User: The target is mRNA interferase from Acetobacter.

Target sequence: MSFDLNTIRRGDVVLADLKGAIGTERNGKNIICLVVQNDVGNKFSPMTIIVPLNDISQSKNLPIQVKISAAERGNEGKDAVIECGQIRTIDKKRISVLISRLPESVMKKVDQAIKISLNL

Starting binder: QRREIDLEGVDWLILTEREIERLILSSADPKEAFRRMIAAVNASDASDEEKEKGRRRIKKVYERVVERQ

Here is the predicted structure of the unmutated complex.
């Protein structure tokens, strides 16, 4: 069953192939990412904009990091941190699957973290 | 335009039960997806305790998916 890449929306959690990164850039297969591009772009552009999730142990309590509980993501698991300072534009072909969606309350925190990251 | 789901390198430590379920349900072969997730947990550098918790969580979700079908 194929995944239609044009169905992604802001707030979706996806797996994305971020290989080819260098240095301290987030690198690897199947990186858990949050879609942060607006939905007009998500519908009509071949590209989208993501920020990666990381294990909660990587939190440094920075304003560009958003802590999220497993419950806010839809059940048991470990807490995570959303790395809103690691904003990346990617081709949608890097996305293999949509795995969850974050609630609006979390996305409001992400909005603020991205504004701080980009001095908006 | 079918995409094979390659689960290599998935960070199972931060996946929720709902996310694991979605991955299994989106796979063309749920049993193989389950096997790959277990292998990823076993290959990780997490503690033995965390690996056991991860395996139990994945198995619980897989059994729920199979029961529903």
């Amino acid at each position: 069953m194929s995944f239609d890449l044009n169905t992604i929306r802001r707030g979706d959690v996806v797996l994305a192939d971020l290989k080819g990164a260098i240095g301290t850039e987030r690198n690897g297969k199947n990186i858990i990412c949050l879609v942060v591009q607006n939905d007009v772009g998500n519908k009509f552009s071949p590209m989208t904009i993501i920020v990666p999730l990381n294990d909660i142990s990587q939190s440094k309590n920075l304003p560009i990091q958003v802590k999220i509980s497993a419950a806010e993501r839809g059940n048991e698991g470990k807490d995570a941190v959303i790395e809103c300072g690691q904003i990346r534009t990617i081709d949608k072909k890097r996305i293999s699957v949509l795995i969850s969606r974050l609630p609006e309350s979390v996305m409001k925190k992400v909005d603020q973290a991205i504004k701080i990251s980009l001095n908006l | 335009q079918r995409r094979e789901i390659d689960l290599e390198g998935v960070d199972w430590l931060i996946l929720t039960e709902r996310e694991i379920e979605r991955l299994i349900l989106s796979s063309a072969d749920p049993k193989e997806a389950f096997r790959r997730m277990i292998a990823a947990v076993n290959a990780s550098d997490a503690s033995d305790e965390e690996k056991e918790k991860g395996r139990r969580r994945i198995k619980k979700v897989y059994e729920r998916v199979v029961e529903r079908q």

Expert: All structures and binding changes here are computed predictions rather than measurements.

User: If D11→V were the only difference from the starting binder, would binding stay the same?

Expert: No, it is predicted to decrease. Binder loop residue D11 only grazes target I32, yet with valine the binder has no reliable placement. That faint contact does not explain the loss. The start remains the running best.

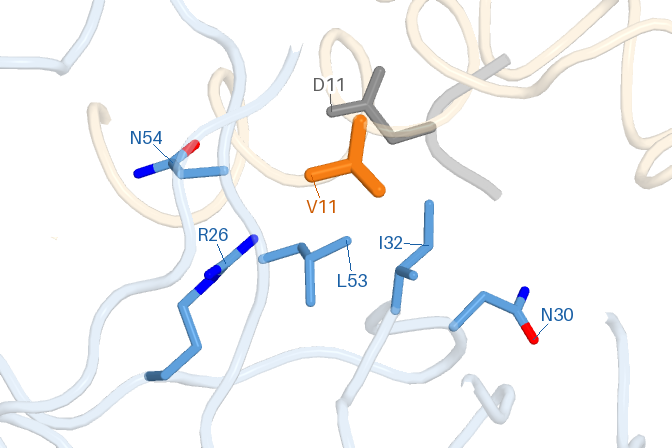
D11→V near target R26, N30, I32, L53 and N54, with the old side chain gray, the new one orange and target residues blue. Throughout, dashed lines are the polar contacts of just the one model drawn; the text counts only contacts that most of the models share.

User: If the running best acquires S26→V, which way does binding move?

Expert: Upward, the predictions say, so this mutant becomes the running best. Both side chains, in the binder's first helix, merely brush target V97, though valine may suit that nonpolar neighbor better. Elsewhere, binder R22 gains a hydrogen bond to the backbone of target L98, while binder D11 approaches the like-charged target D55.

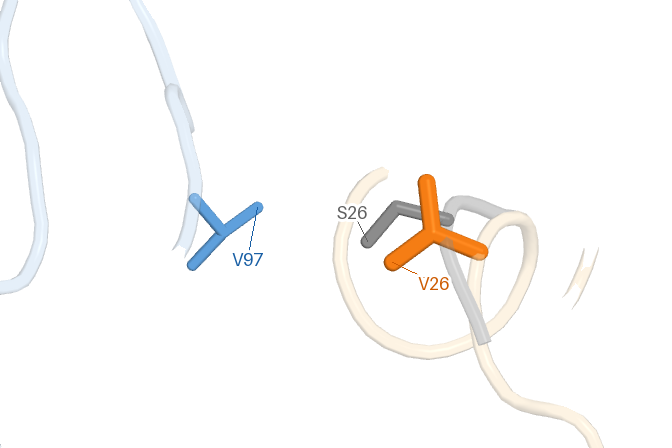
S26→V beside target V97.

User: How does E8→K + R18→L compare with the running best in affinity?

Expert: It is predicted to fall short. Binder position 8 keeps its backbone hydrogen bond to target N30, but reversing its charge removes the salt bridge to target K29. Binder L18 rests against target G74 and makes a backbone hydrogen bond to N75, where arginine had little contact. Neither mutation can be blamed alone.

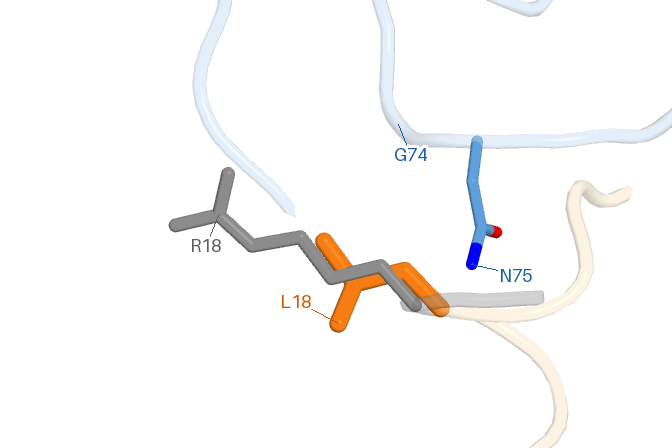
R18→L beside target G74 and N75.

User: Is the binder improved by L15→F?

Expert: It appears not; predicted binding worsens. Binder loop residue L15 lies against target I32, and phenylalanine also reaches target L15 and I99. However, binder E19 stops packing against target S100, so the larger ring may disturb its neighbors.

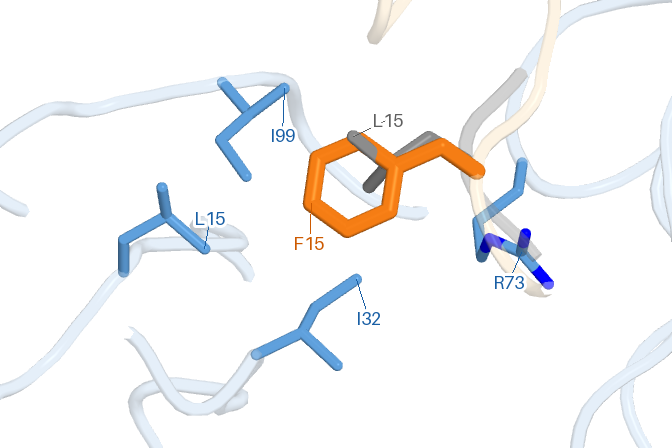
Binder L15→F among target L15, I32, R73 and I99.

User: With E8→D as the only difference, would binding stay the same?

Expert: Yes, about the same in the predictions, and the running best keeps E8. The shorter aspartate retains the loop's backbone hydrogen bond to target N30 but loses the salt bridge to K29, suggesting that this bridge contributes little.

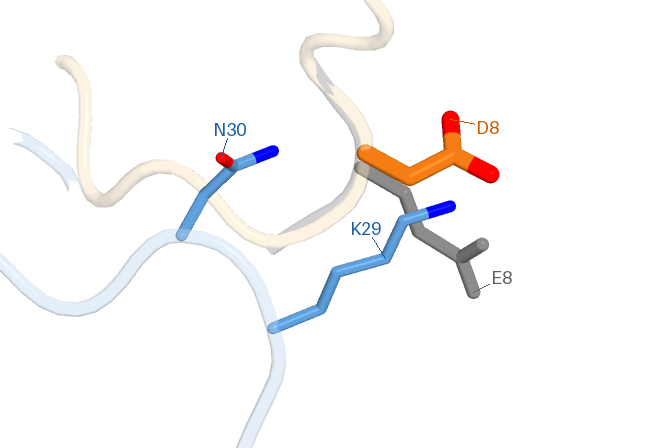
E8→D beside target K29 and N30.

User: Which direction would binding take with R22→Q?

Expert: Downward, by prediction. In the binder's first helix, glutamine still leans on target I99 but lacks arginine's hydrogen bond to the L98 backbone. A long, positively charged side chain may fit better here.

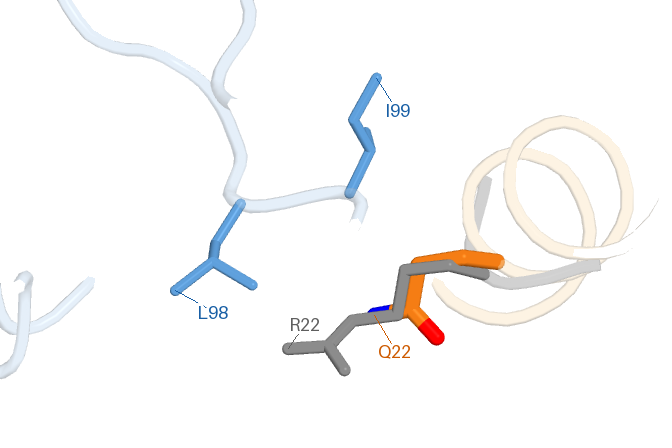
R22→Q beside target L98 and I99.

User: How does G9→Y + L23→S measure up to the running best?

Expert: Its predicted binding is far weaker, with no dependable bound arrangement. Binder L23 sits against target L15, V97 and I99, a hydrophobic patch that small, polar serine would cover poorly. Binder G9 hardly meets target K29 and N30, but glycine may permit a loop shape that tyrosine resists. Either mutation could be responsible.

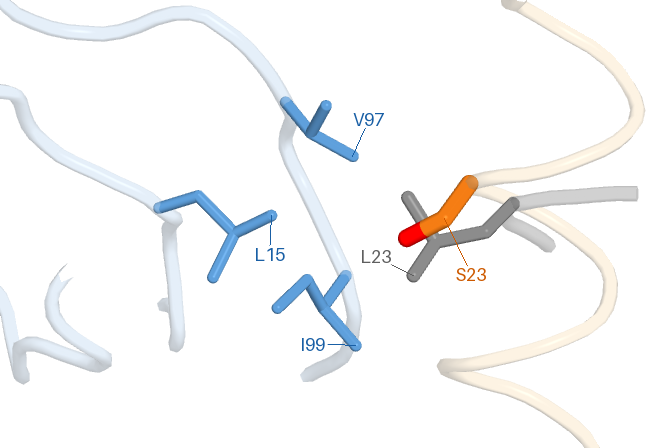
L23→S beside target L15, V97 and I99.

User: Does V10→L improve the binder?

Expert: It appears so; predicted binding rises, and the mutation is carried forward. Leucine keeps the binder loop's contact with target N30 and extends to target L15, plausibly burying more nonpolar surface. Binder D11 also trades its proximity to target D55 for a salt bridge with R26, and binder I5 settles against target V97.

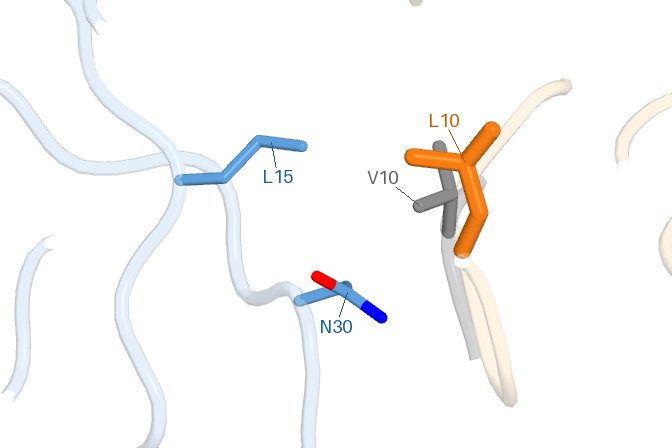
V10→L beside target L15 and N30.

User: Would binding be unchanged by D11→N alone?

Expert: No, it is expected to decrease. Asparagine loses the salt bridge to target R26 and only skims I32, N54 and D55. Since it is about the size of aspartate, the missing charge is the likely cause.

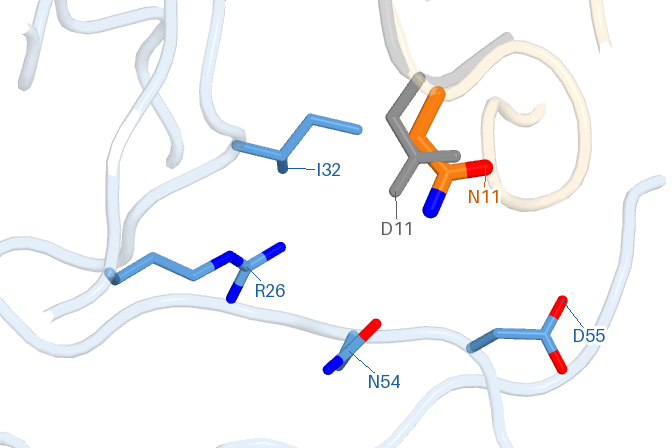
D11→N among target R26, I32, N54 and D55.

User: Suppose the running best acquires R57→P. Where does binding go?

Expert: Sharply downward, in the predictions. Binder R57 has only marginal contact with target E76 and G77, and proline has no stable contact. That small difference suggests a structural cause: proline lacks a backbone amide hydrogen and may disrupt the binder's third helix.

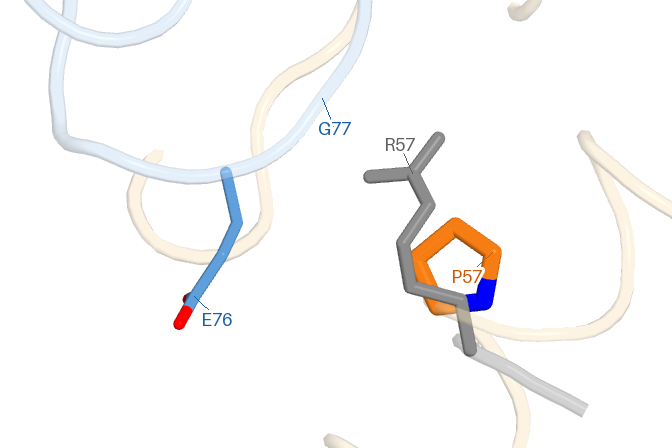
R57→P near target E76 and G77.

User: How does R3→Q + A43→K compare in affinity?

Expert: It is predicted to outperform the running best and replaces it. Like arginine, binder loop residue Q3 touches target F3 and hydrogen-bonds to the S96 backbone. Position 43, in the binder's second helix, has no lasting target contact either way. Packing appears between binder L13 and target D55, and between binder R18 and target G74, but neither mutation can take sole credit.

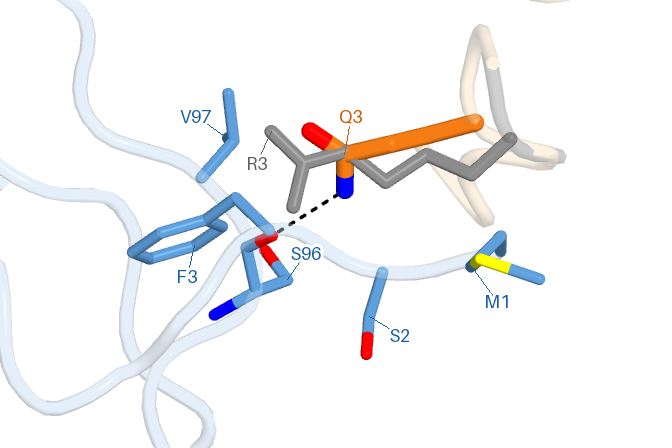
R3→Q near target M1, S2, F3, S96 and V97.

User: Is the binder improved by R36→Q?

Expert: Apparently so; modelled binding increases, making this mutant the running best. Neither side chain, in the binder's second helix, consistently reaches the target, and binder Q3 loses its packing against target F3. The contacts do not explain the gain.

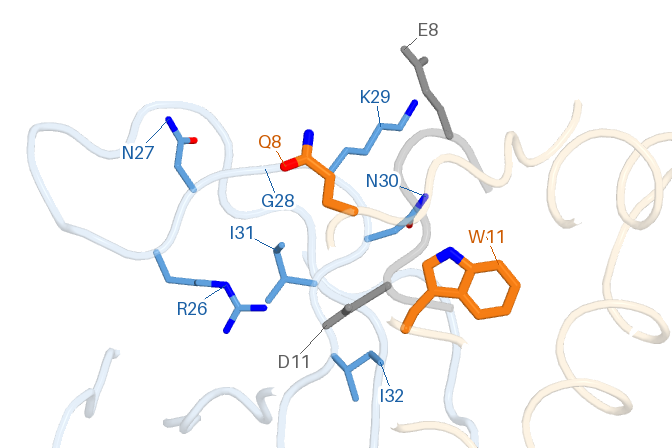
R36→Q, with no target residue close enough to draw.

User: If I14→S were the only change, would binding hold steady?

Expert: No, a large drop is predicted. Binder loop residue I14 nestles among target I32, L53, N54, D55 and A80. Serine keeps the backbone hydrogen bond to target R73 but loses all that packing, probably leaving a pocket unfilled. The binder also loses backbone hydrogen bonds from D11 to target N30, and from its E17 and R18 to target N75.

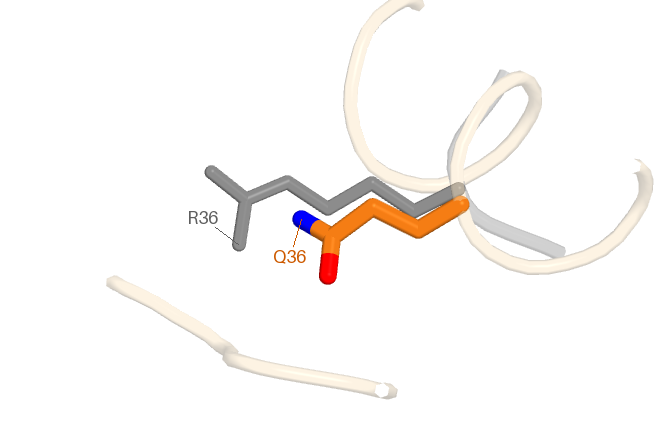

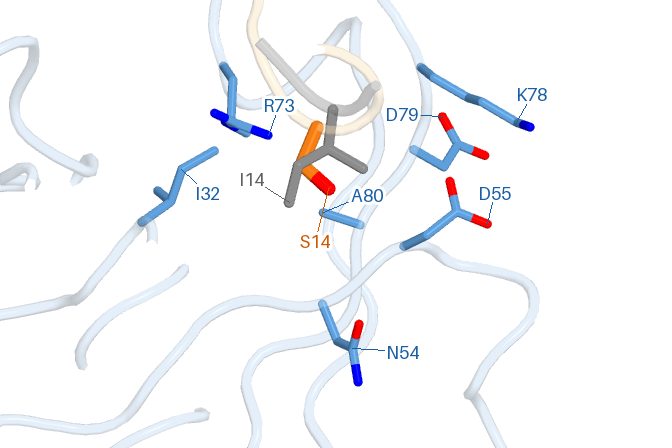

I14→S among target I32, N54, D55, R73, K78, D79 and A80.

User: Which way would L13→R move binding?

Expert: Downward is the prediction. Binder loop residue L13 lies against target D55 and K78, whereas arginine scarcely reaches K78. Lost packing and repulsion from that lysine could both contribute.

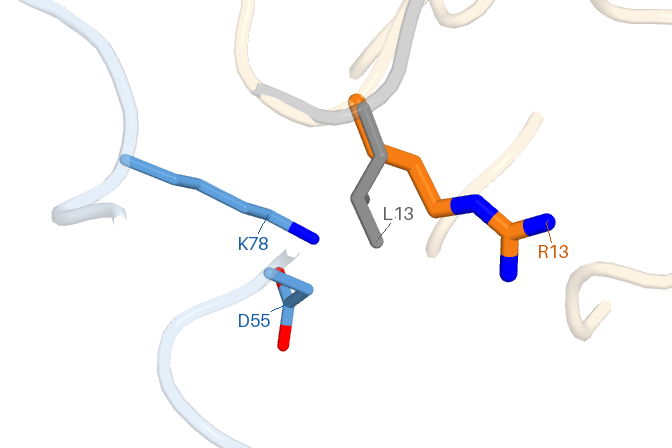
L13→R beside target D55 and K78.

User: How does R22→K + L23→I compare with the running best?

Expert: Their predicted affinities match closely, so the running best stays. Binder K22 loses the hydrogen bond to target L98 but packs against L98 and I99. Binder I23 retains target I99 while losing L15 and V97. Meanwhile, binder Q3 and I5 pick up target F3 and V97, respectively, so gains may offset losses.

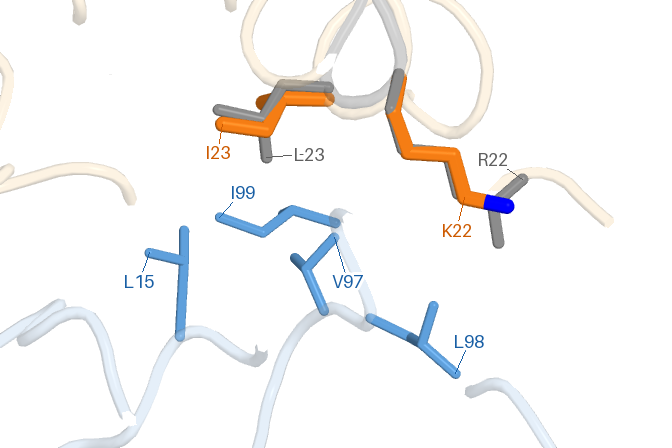
R22→K + L23→I beside target L15, V97, L98 and I99.

User: Which design is best overall?

Expert: The one carrying R3→Q + V10→L + S26→V + R36→Q + A43→K, which is predicted to bind far better than the start.

Final sequence: QRQEIDLEGLDWLILTEREIERLILVSADPKEAFRQMIAAVNKSDASDEEKEKGRRRIKKVYERVVERQ

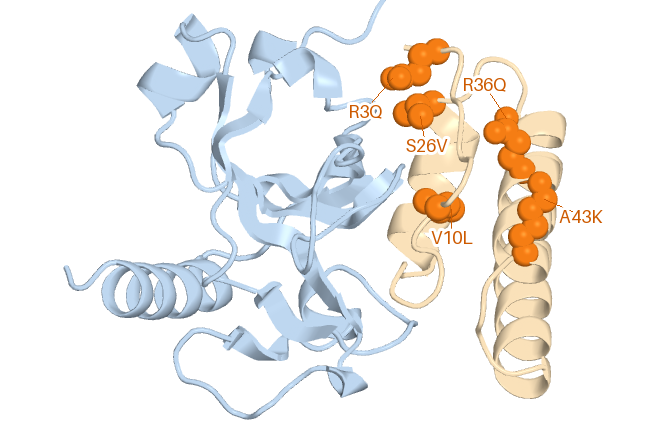
The final complex, with the target pale blue, the binder pale orange and side chains that differ from the start as orange spheres.

User: What does this target want from a binder?

Expert: The predictions favor a binder loop with well-fitted aliphatic side chains: I14 in the pocket around target I32, L53 and A80, L10 reaching target L15, L13 against target D55 and K78, and leucine over phenylalanine at binder position 15. They also favor a negative charge at binder position 11, facing target R26, while binder E8's salt bridge seems dispensable.

The binder's first helix covers target L15, V97 and I99 with hydrophobic L23, and appears to prefer valine at 26 and a long, positive side chain at 22. Away from the interface, binder Q36 is favored for unclear reasons.

The predictions argue against a small polar residue at binder position 14, arginine at 13, removing the charge at 11 and proline at 57.